The target is the bacterial ribonuclease VapC, with the sequence: MIALDTNILTRFYTDDPADREARKQRRIAESFMAGQQALFLPKTVALELVWVLRAVYDFSREQVISALDHLLGLAQVRVEDREAVEAALFAYRQGIDFADALHLASSANCAEFVTFDDGFAKRAARLALQPTVRAP

The starting design is an 86-residue minibinder, with the sequence: SNRKKANKLFKKVVKKFLKKNGGKPSSEVLDFFIKLFRPMMGIDIDEDYNLKDLLEFLKEMEDSLSPEEKKLLRKLMEVVEEEIKQ

The site centers on a hydrophobic patch formed by the target's Trp51, Val52, Ala55, Val56 and Tyr57, which the binder covers with its first two helices and their connecting loop. Polar target residues surround it, including Asp5, Asn7, Arg11, Gln25, Glu48, Asp58, Asp100 and Asp117. The structures and binding effects described here are a prediction model's estimates, plausible but not measured. Each step makes substitutions in the working design, the best binder up to that point, and is compared with it.

## Step 1: positions 7, 14 and 37

The substitutions are Asn7→Ala, Val14→Phe and Phe37→Val. On the target, the original residues respectively hydrogen-bond to Trp51, rest on Val56, and lie against Glu48 and Trp51. The combination is computed to be strongly unfavorable and is discarded. No reliable binding arrangement emerges. Crowding at 14 and a cavity at 37 are both plausible causes.

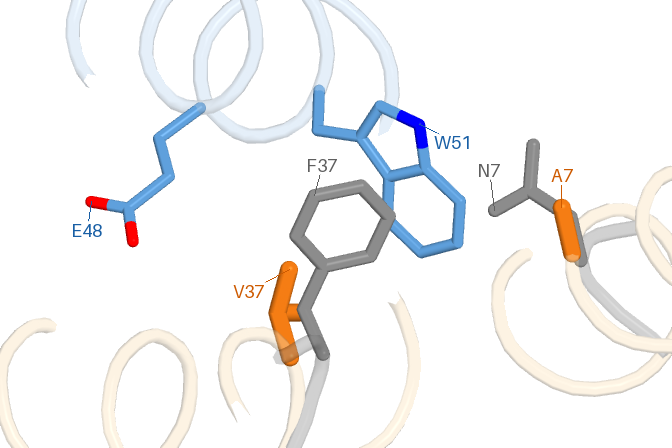
Phe37→Val and Asn7→Ala near the target's Glu48 and Trp51, with old side chains gray, new ones orange and target residues blue. Only one of the repeated predictions is pictured each time, with dashes for its possible hydrogen bonds; the text follows the consensus of the predictions, so the two can differ.

## Step 2: positions 7, 8 and 27

This step combines Asn7→Leu, Lys8→Arg and Ser27→Pro. Asn7 hydrogen-bonds to the target's Trp51 and Ser27 to its Arg11 and Gln25, while Lys8 has no lasting contact. The change is computed to be favorable, and all three enter the working design.

Pro27 lies against the target's Arg11, Glu21 and Gln25. Neither Leu7 nor Arg8 holds a steady contact, and the binder's Arg3 loses its salt bridge to the target's Asp100. Proline may stiffen the start of the second helix, although its contribution is not isolated.

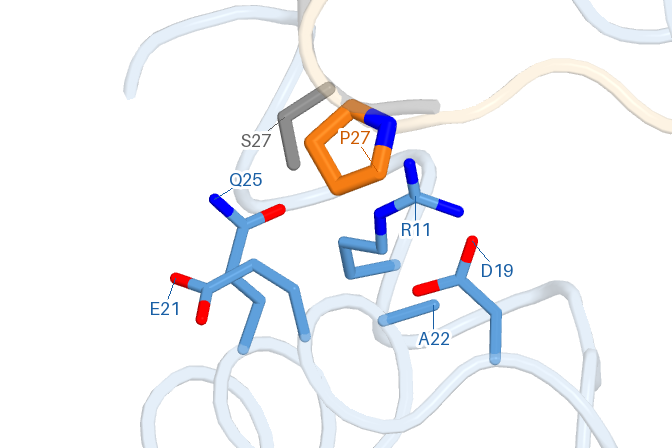
Ser27→Pro beside the target's Arg11, Glu21 and Gln25.

## Step 3: positions 4, 31 and 34

Lys4→Arg alters a residue that touches the target's Asp97 and forms salt bridges with its Asp100 and Asp117. It comes with Asp31→Asn, at a hydrogen bond to the target's Asn7, and Ile34→Val, at a contact with its Thr6, Asn7 and Val52. Together they are computed to be highly unfavorable and are dropped. The binder cannot be placed with confidence, which suggests that at least one of these contacts depends on exact shape or charge.

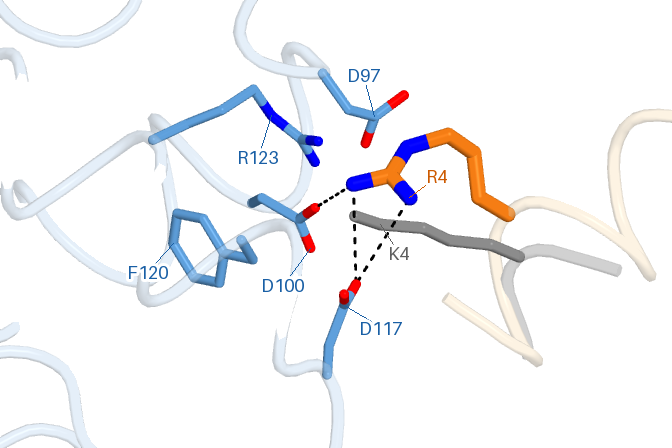
Lys4→Arg near the target's Asp97, Asp100, Asp117 and Arg123.

## Step 4: positions 18 and 24

Leu18→Lys and Lys24→Tyr replace residues resting on the target's Val56 and Asp16, respectively. The pair is computed to be unfavorable, so neither is kept.

Lys18 reaches the target's Val56 backbone and Asp58, Tyr24 lies against its Asp16 and Tyr57, and the binder's Arg3 regains its salt bridge. These added contacts do not explain the decline, though removing a positive charge beside the target's Asp16 may contribute.

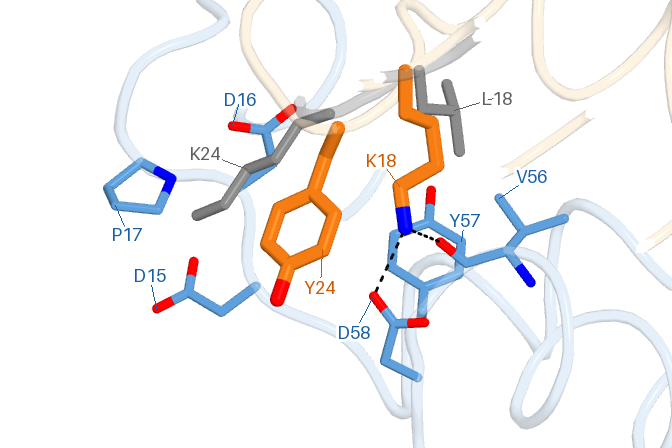
Lys24→Tyr and Leu18→Lys near the target's Asp16, Val56, Tyr57 and Asp58.

## Step 5: positions 11, 27 and 34

Here Lys11→Gly, Pro27→Thr and Ile34→Ser are made together. Lys11 sits on the target's Ala55 near its like-charged Arg54, Pro27 meets its Arg11, Glu21 and Gln25, and Ile34 its Thr6, Asn7 and Val52. The result is computed to be very unfavorable, and the working design stands.

Gly11 only grazes the target, Thr27 hydrogen-bonds to the target's Arg11 and Gln25, and Ser34 to its Glu48. The new bonds probably cannot repay the lost isoleucine packing, and glycine may weaken the first helix.

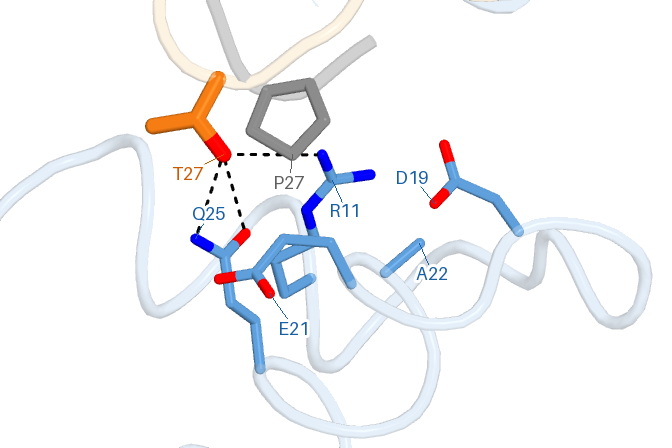
Pro27→Thr beside the target's Arg11, Glu21 and Gln25.

## Step 6: positions 14 and 85

Val14→Ile enlarges a side chain that now just brushes the target's Ala55 and Val56, while Lys85→Ala changes one with no stable contact. This pair is computed to be favorable and is carried forward.

Ile14 packs against the target's Trp51 and Val56, although the binder's Leu18 slips off Val56. The extra carbon probably fills space over the hydrophobic patch, but an indirect effect of Ala85 cannot be excluded.

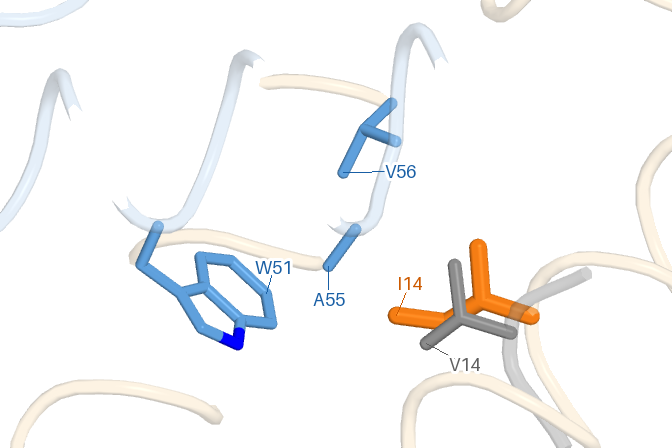
Val14→Ile over the target's Trp51, Ala55 and Val56.

## Step 7: positions 25 and 39

The substitutions are Pro25→Val, in the loop over the target's Val56 and Tyr57, and Pro39→Val, at a second-helix position without steady contact. Their joint effect is computed to be favorable, and both are adopted.

Val25 keeps the packing, and the backbones of Val25 and Ser26 now hydrogen-bond to the target's Arg11. The binder's Leu18 returns to the target's Val56, and Lys24 shifts from the target's Asp15 and Asp16 to its Ala18. Removing the prolines may let the loop settle and make the helix more regular, even though Val39 stays off the target.

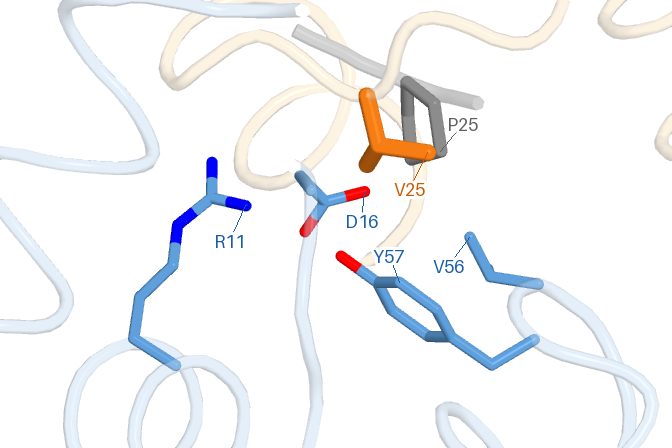
Pro25→Val among the target's Arg11, Val56 and Tyr57.

## Step 8: positions 18 and 79

Leu18→Lys, at the contact with the target's Val56, is now paired with Val79→Ala, outside the interface. The change is computed to be roughly neutral and is not retained.

Lys18 trades packing for a hydrogen bond to the target's Val56 backbone, apparently an even exchange. This casts suspicion on Tyr24 in step 4, though the surrounding design has since changed.

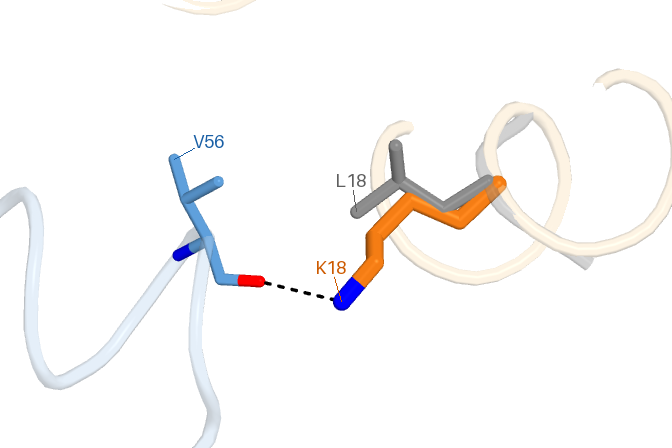
Leu18→Lys beside the target's Val56.

## Step 9: positions 37 and 38

Phe37→Asp and Arg38→Glu introduce neighboring acids. Phe37 lies on the target's Glu48 and Trp51, and Arg38 forms salt bridges with its Asp5 and Glu48. The outcome is computed to be strongly unfavorable, and both are rejected.

Asp37 still touches the target's Trp51, but the salt bridges vanish and Glu38 sits close to the target's Glu48. Charge repulsion and the loss of aromatic packing are the likely costs.

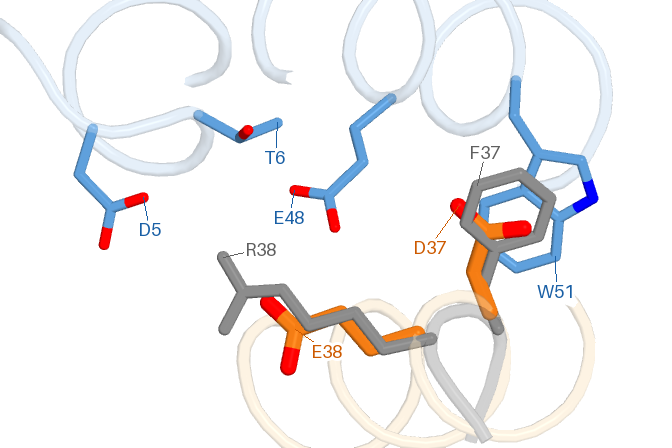
Arg38→Glu and Phe37→Asp facing the target's Asp5, Glu48 and Trp51.

## Step 10: positions 11, 25 and 27

Lys11→Arg, beside the target's Arg54 and Ala55, accompanies two reversions. Val25→Pro affects contacts with the target's Arg11, Val56 and Tyr57, and Pro27→Ser those with its Glu21 and Gln25. The set is computed to make little difference, leaving the working design as it is.

The binder's new Arg11 bonds to the target's Arg54 backbone and Asp58, and Ser27 to the target's Arg11, Glu21 and Gln25. These gains may offset the loss of the backbone hydrogen bonds from positions 25 and 26.

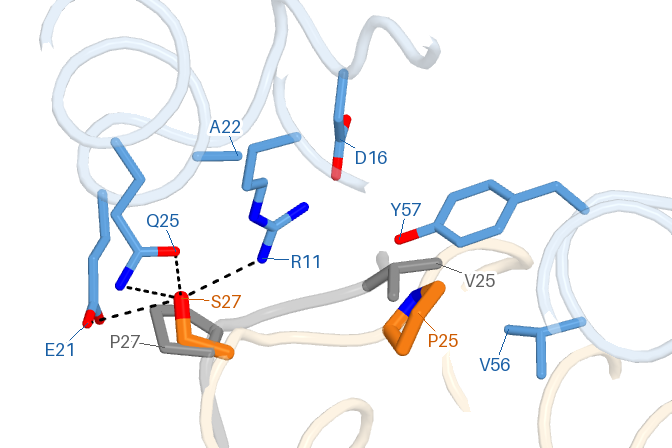
Val25→Pro and Pro27→Ser near the target's Arg11, Glu21, Gln25, Val56 and Tyr57.

## Step 11: positions 29, 46 and 63

Val29→Ala, Asp46→Pro and Asp63→Gly all replace residues with no persistent target contact. The trio is computed to be highly unfavorable and is set aside.

The new residues also stay off the target, yet the binder's Leu18 and Lys24 lose their packing against it. Direct contacts explain little here. Proline in a loop, glycine in the third helix or the smaller Ala29 may disturb the supporting fold.

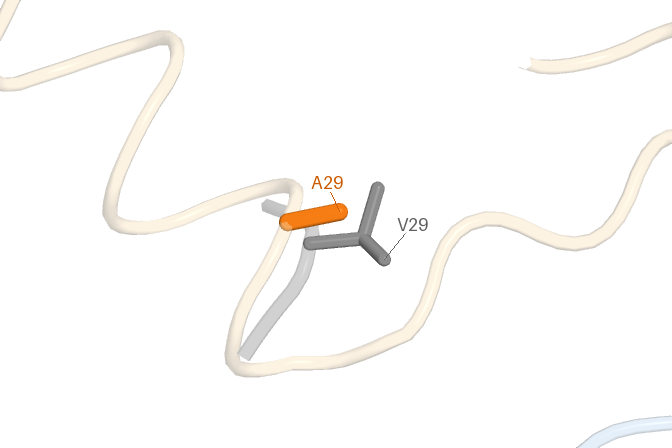
Val29→Ala, with no target residue close enough to be drawn.

## Step 12: positions 36 and 66

Leu36→Val lies in the second helix and Ser66→Thr in a loop, and neither original residue steadily touches the target. The effect is computed to be about neutral, and they are not kept. Both replacements remain outside the interface and seem tolerated, although the binder's Leu18 leaves the target's Val56.

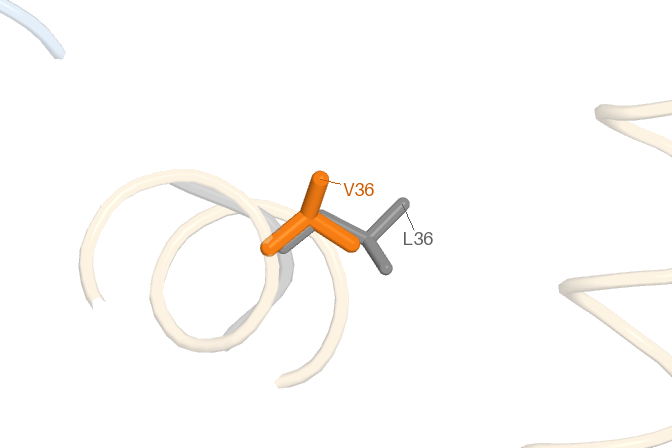
Leu36→Val, with no target residue within drawing range.

## Step 13: positions 7 and 14

Leu7→Ile changes a residue that skims the target's Trp51, and Ile14→Asp one that covers its Trp51, Ala55 and Val56. A large, unfavorable effect is computed, and the pair is abandoned. No dependable complex is predicted. Burying a carboxylate against the hydrophobic patch is the likelier cause, though Ile7 is not tested alone.

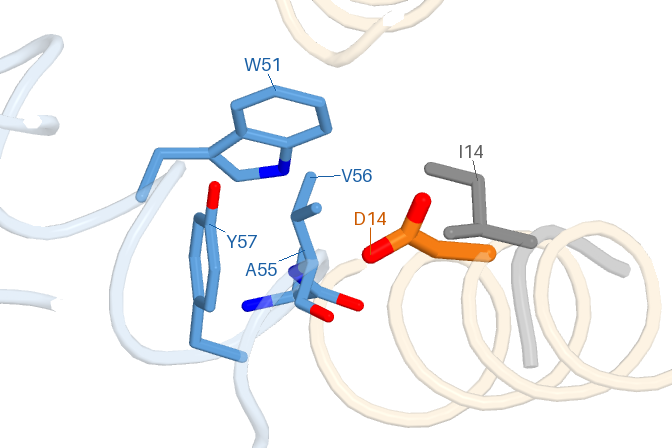
Ile14→Asp, with the variant laid onto the earlier design's pose, near the target's Trp51, Ala55 and Val56.

## Step 14: positions 18 and 30

Leu18→Met and Leu30→Asn replace leucines that meet the target at Val56 and at Asn7 and Thr10, respectively. This combination is computed to be very unfavorable and goes no further.

Met18 makes only glancing contact. Asn30 hydrogen-bonds to the target's Thr10 and Tyr57, while the binder's loop loses its backbone bonds to the target's Arg11. Since position 18 tolerates lysine in step 8, the polar residue at 30 is the stronger suspect.

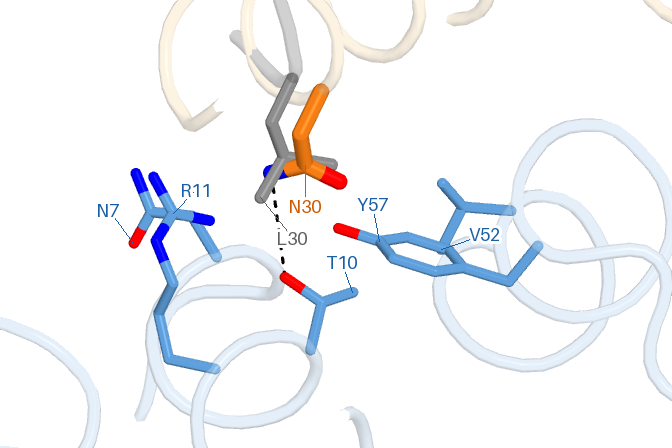
Leu30→Asn among the target's Asn7, Thr10, Arg11 and Tyr57.

## Step 15: positions 7, 15 and 18

The substitutions are Leu7→Phe, Lys15→Phe and Leu18→Ile. Leu7 lightly touches the target's Trp51, Lys15 forms a salt bridge with its Asp58, and Leu18 rests on its Val56. They are computed to be unfavorable, and none is adopted.

Phe7 spreads over the target's Trp51, Arg54 and Ala55, and Ile18 holds its Val56. However, Phe15 has no steady partner, and the binder's Ile34 leaves the target's Val52. These losses may outweigh the added aromatic packing.

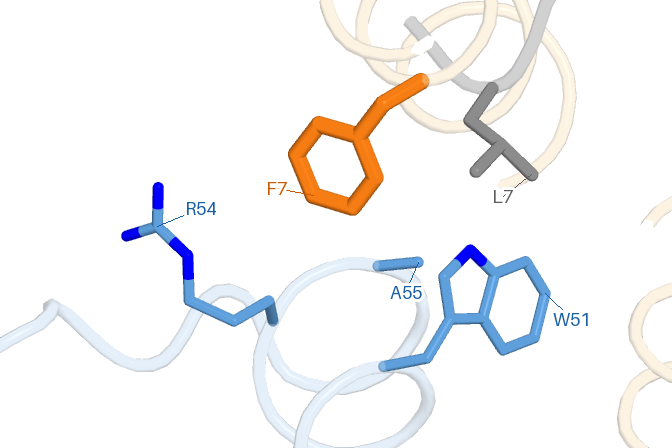
Leu7→Phe beside the target's Trp51, Arg54 and Ala55.

## Step 16: positions 34 and 38

Ile34→Val shortens the side chain against the target's Thr6, Asn7 and Val52, and Arg38→Lys alters the partner of its Asp5 and Glu48. The pair is computed to be strongly unfavorable and is not carried forward.

Val34 only skims the surface, and Lys38 touches the target's Glu48 without forming either salt bridge. Keeping hydrophobicity and charge seems insufficient where reach and geometry matter.

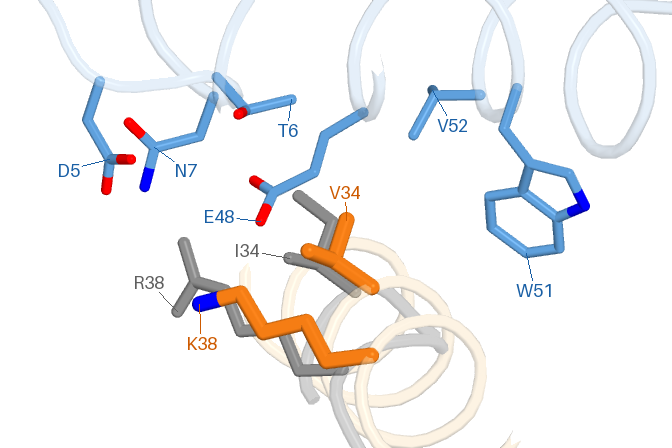
Ile34→Val and Arg38→Lys near the target's Asp5, Thr6, Glu48 and Val52.

## What the target wants from a binder

The best design overall comes from step 7 and has the sequence: SNRKKALRLFKKVIKKFLKKNGGKVSPEVLDFFIKLFRVMMGIDIDEDYNLKDLLEFLKEMEDSLSPEEKKLLRKLMEVVEEEIAQ

It carries Asn7→Leu, Lys8→Arg, Val14→Ile, Pro25→Val, Ser27→Pro, Pro39→Val and Lys85→Ala. It is computed to be far more favorable than the start, with a confidently predicted interface.

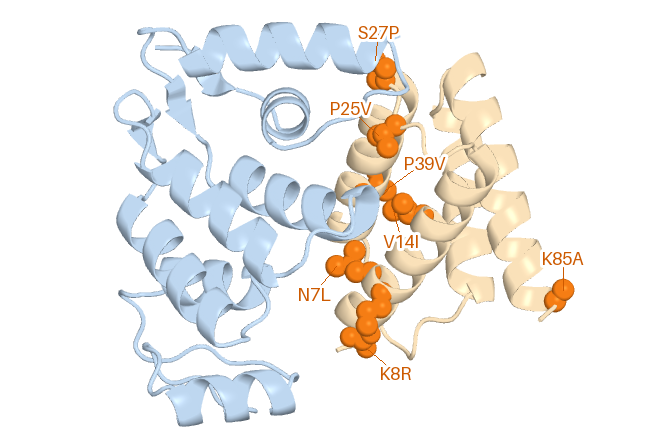
The final complex, with the target pale blue, the binder pale orange and side chains that differ from the start as orange spheres.

With the caution that substitutions were always tested in groups, the predictions favor a closely fitted hydrophobic center. The binder's Phe10, Ile14, Phe33 and Phe37 cover the target's Trp51-to-Val56 patch, and Leu30 and Ile34 supply full-sized aliphatic side chains against its Thr6, Asn7, Thr10 and Val52. Val25 and Pro27 suit the loop and the start of the second helix, although an alternative with proline, serine and arginine at binder positions 25, 27 and 11 does about as well.

Around this center, the predictions favor positive charges facing the target's acids: Lys4 toward Asp100 and Asp117, Lys15 toward Asp58, and arginine at 38 toward Asp5 and Glu48. The binder's Asp31 keeps its hydrogen bond to the target's Asn7, while position 18 appears more permissive. The predictions argue against acids at 14, 37 or 38, smaller or polar residues at 30 and 34, and changes that may disturb the fold, even away from the interface.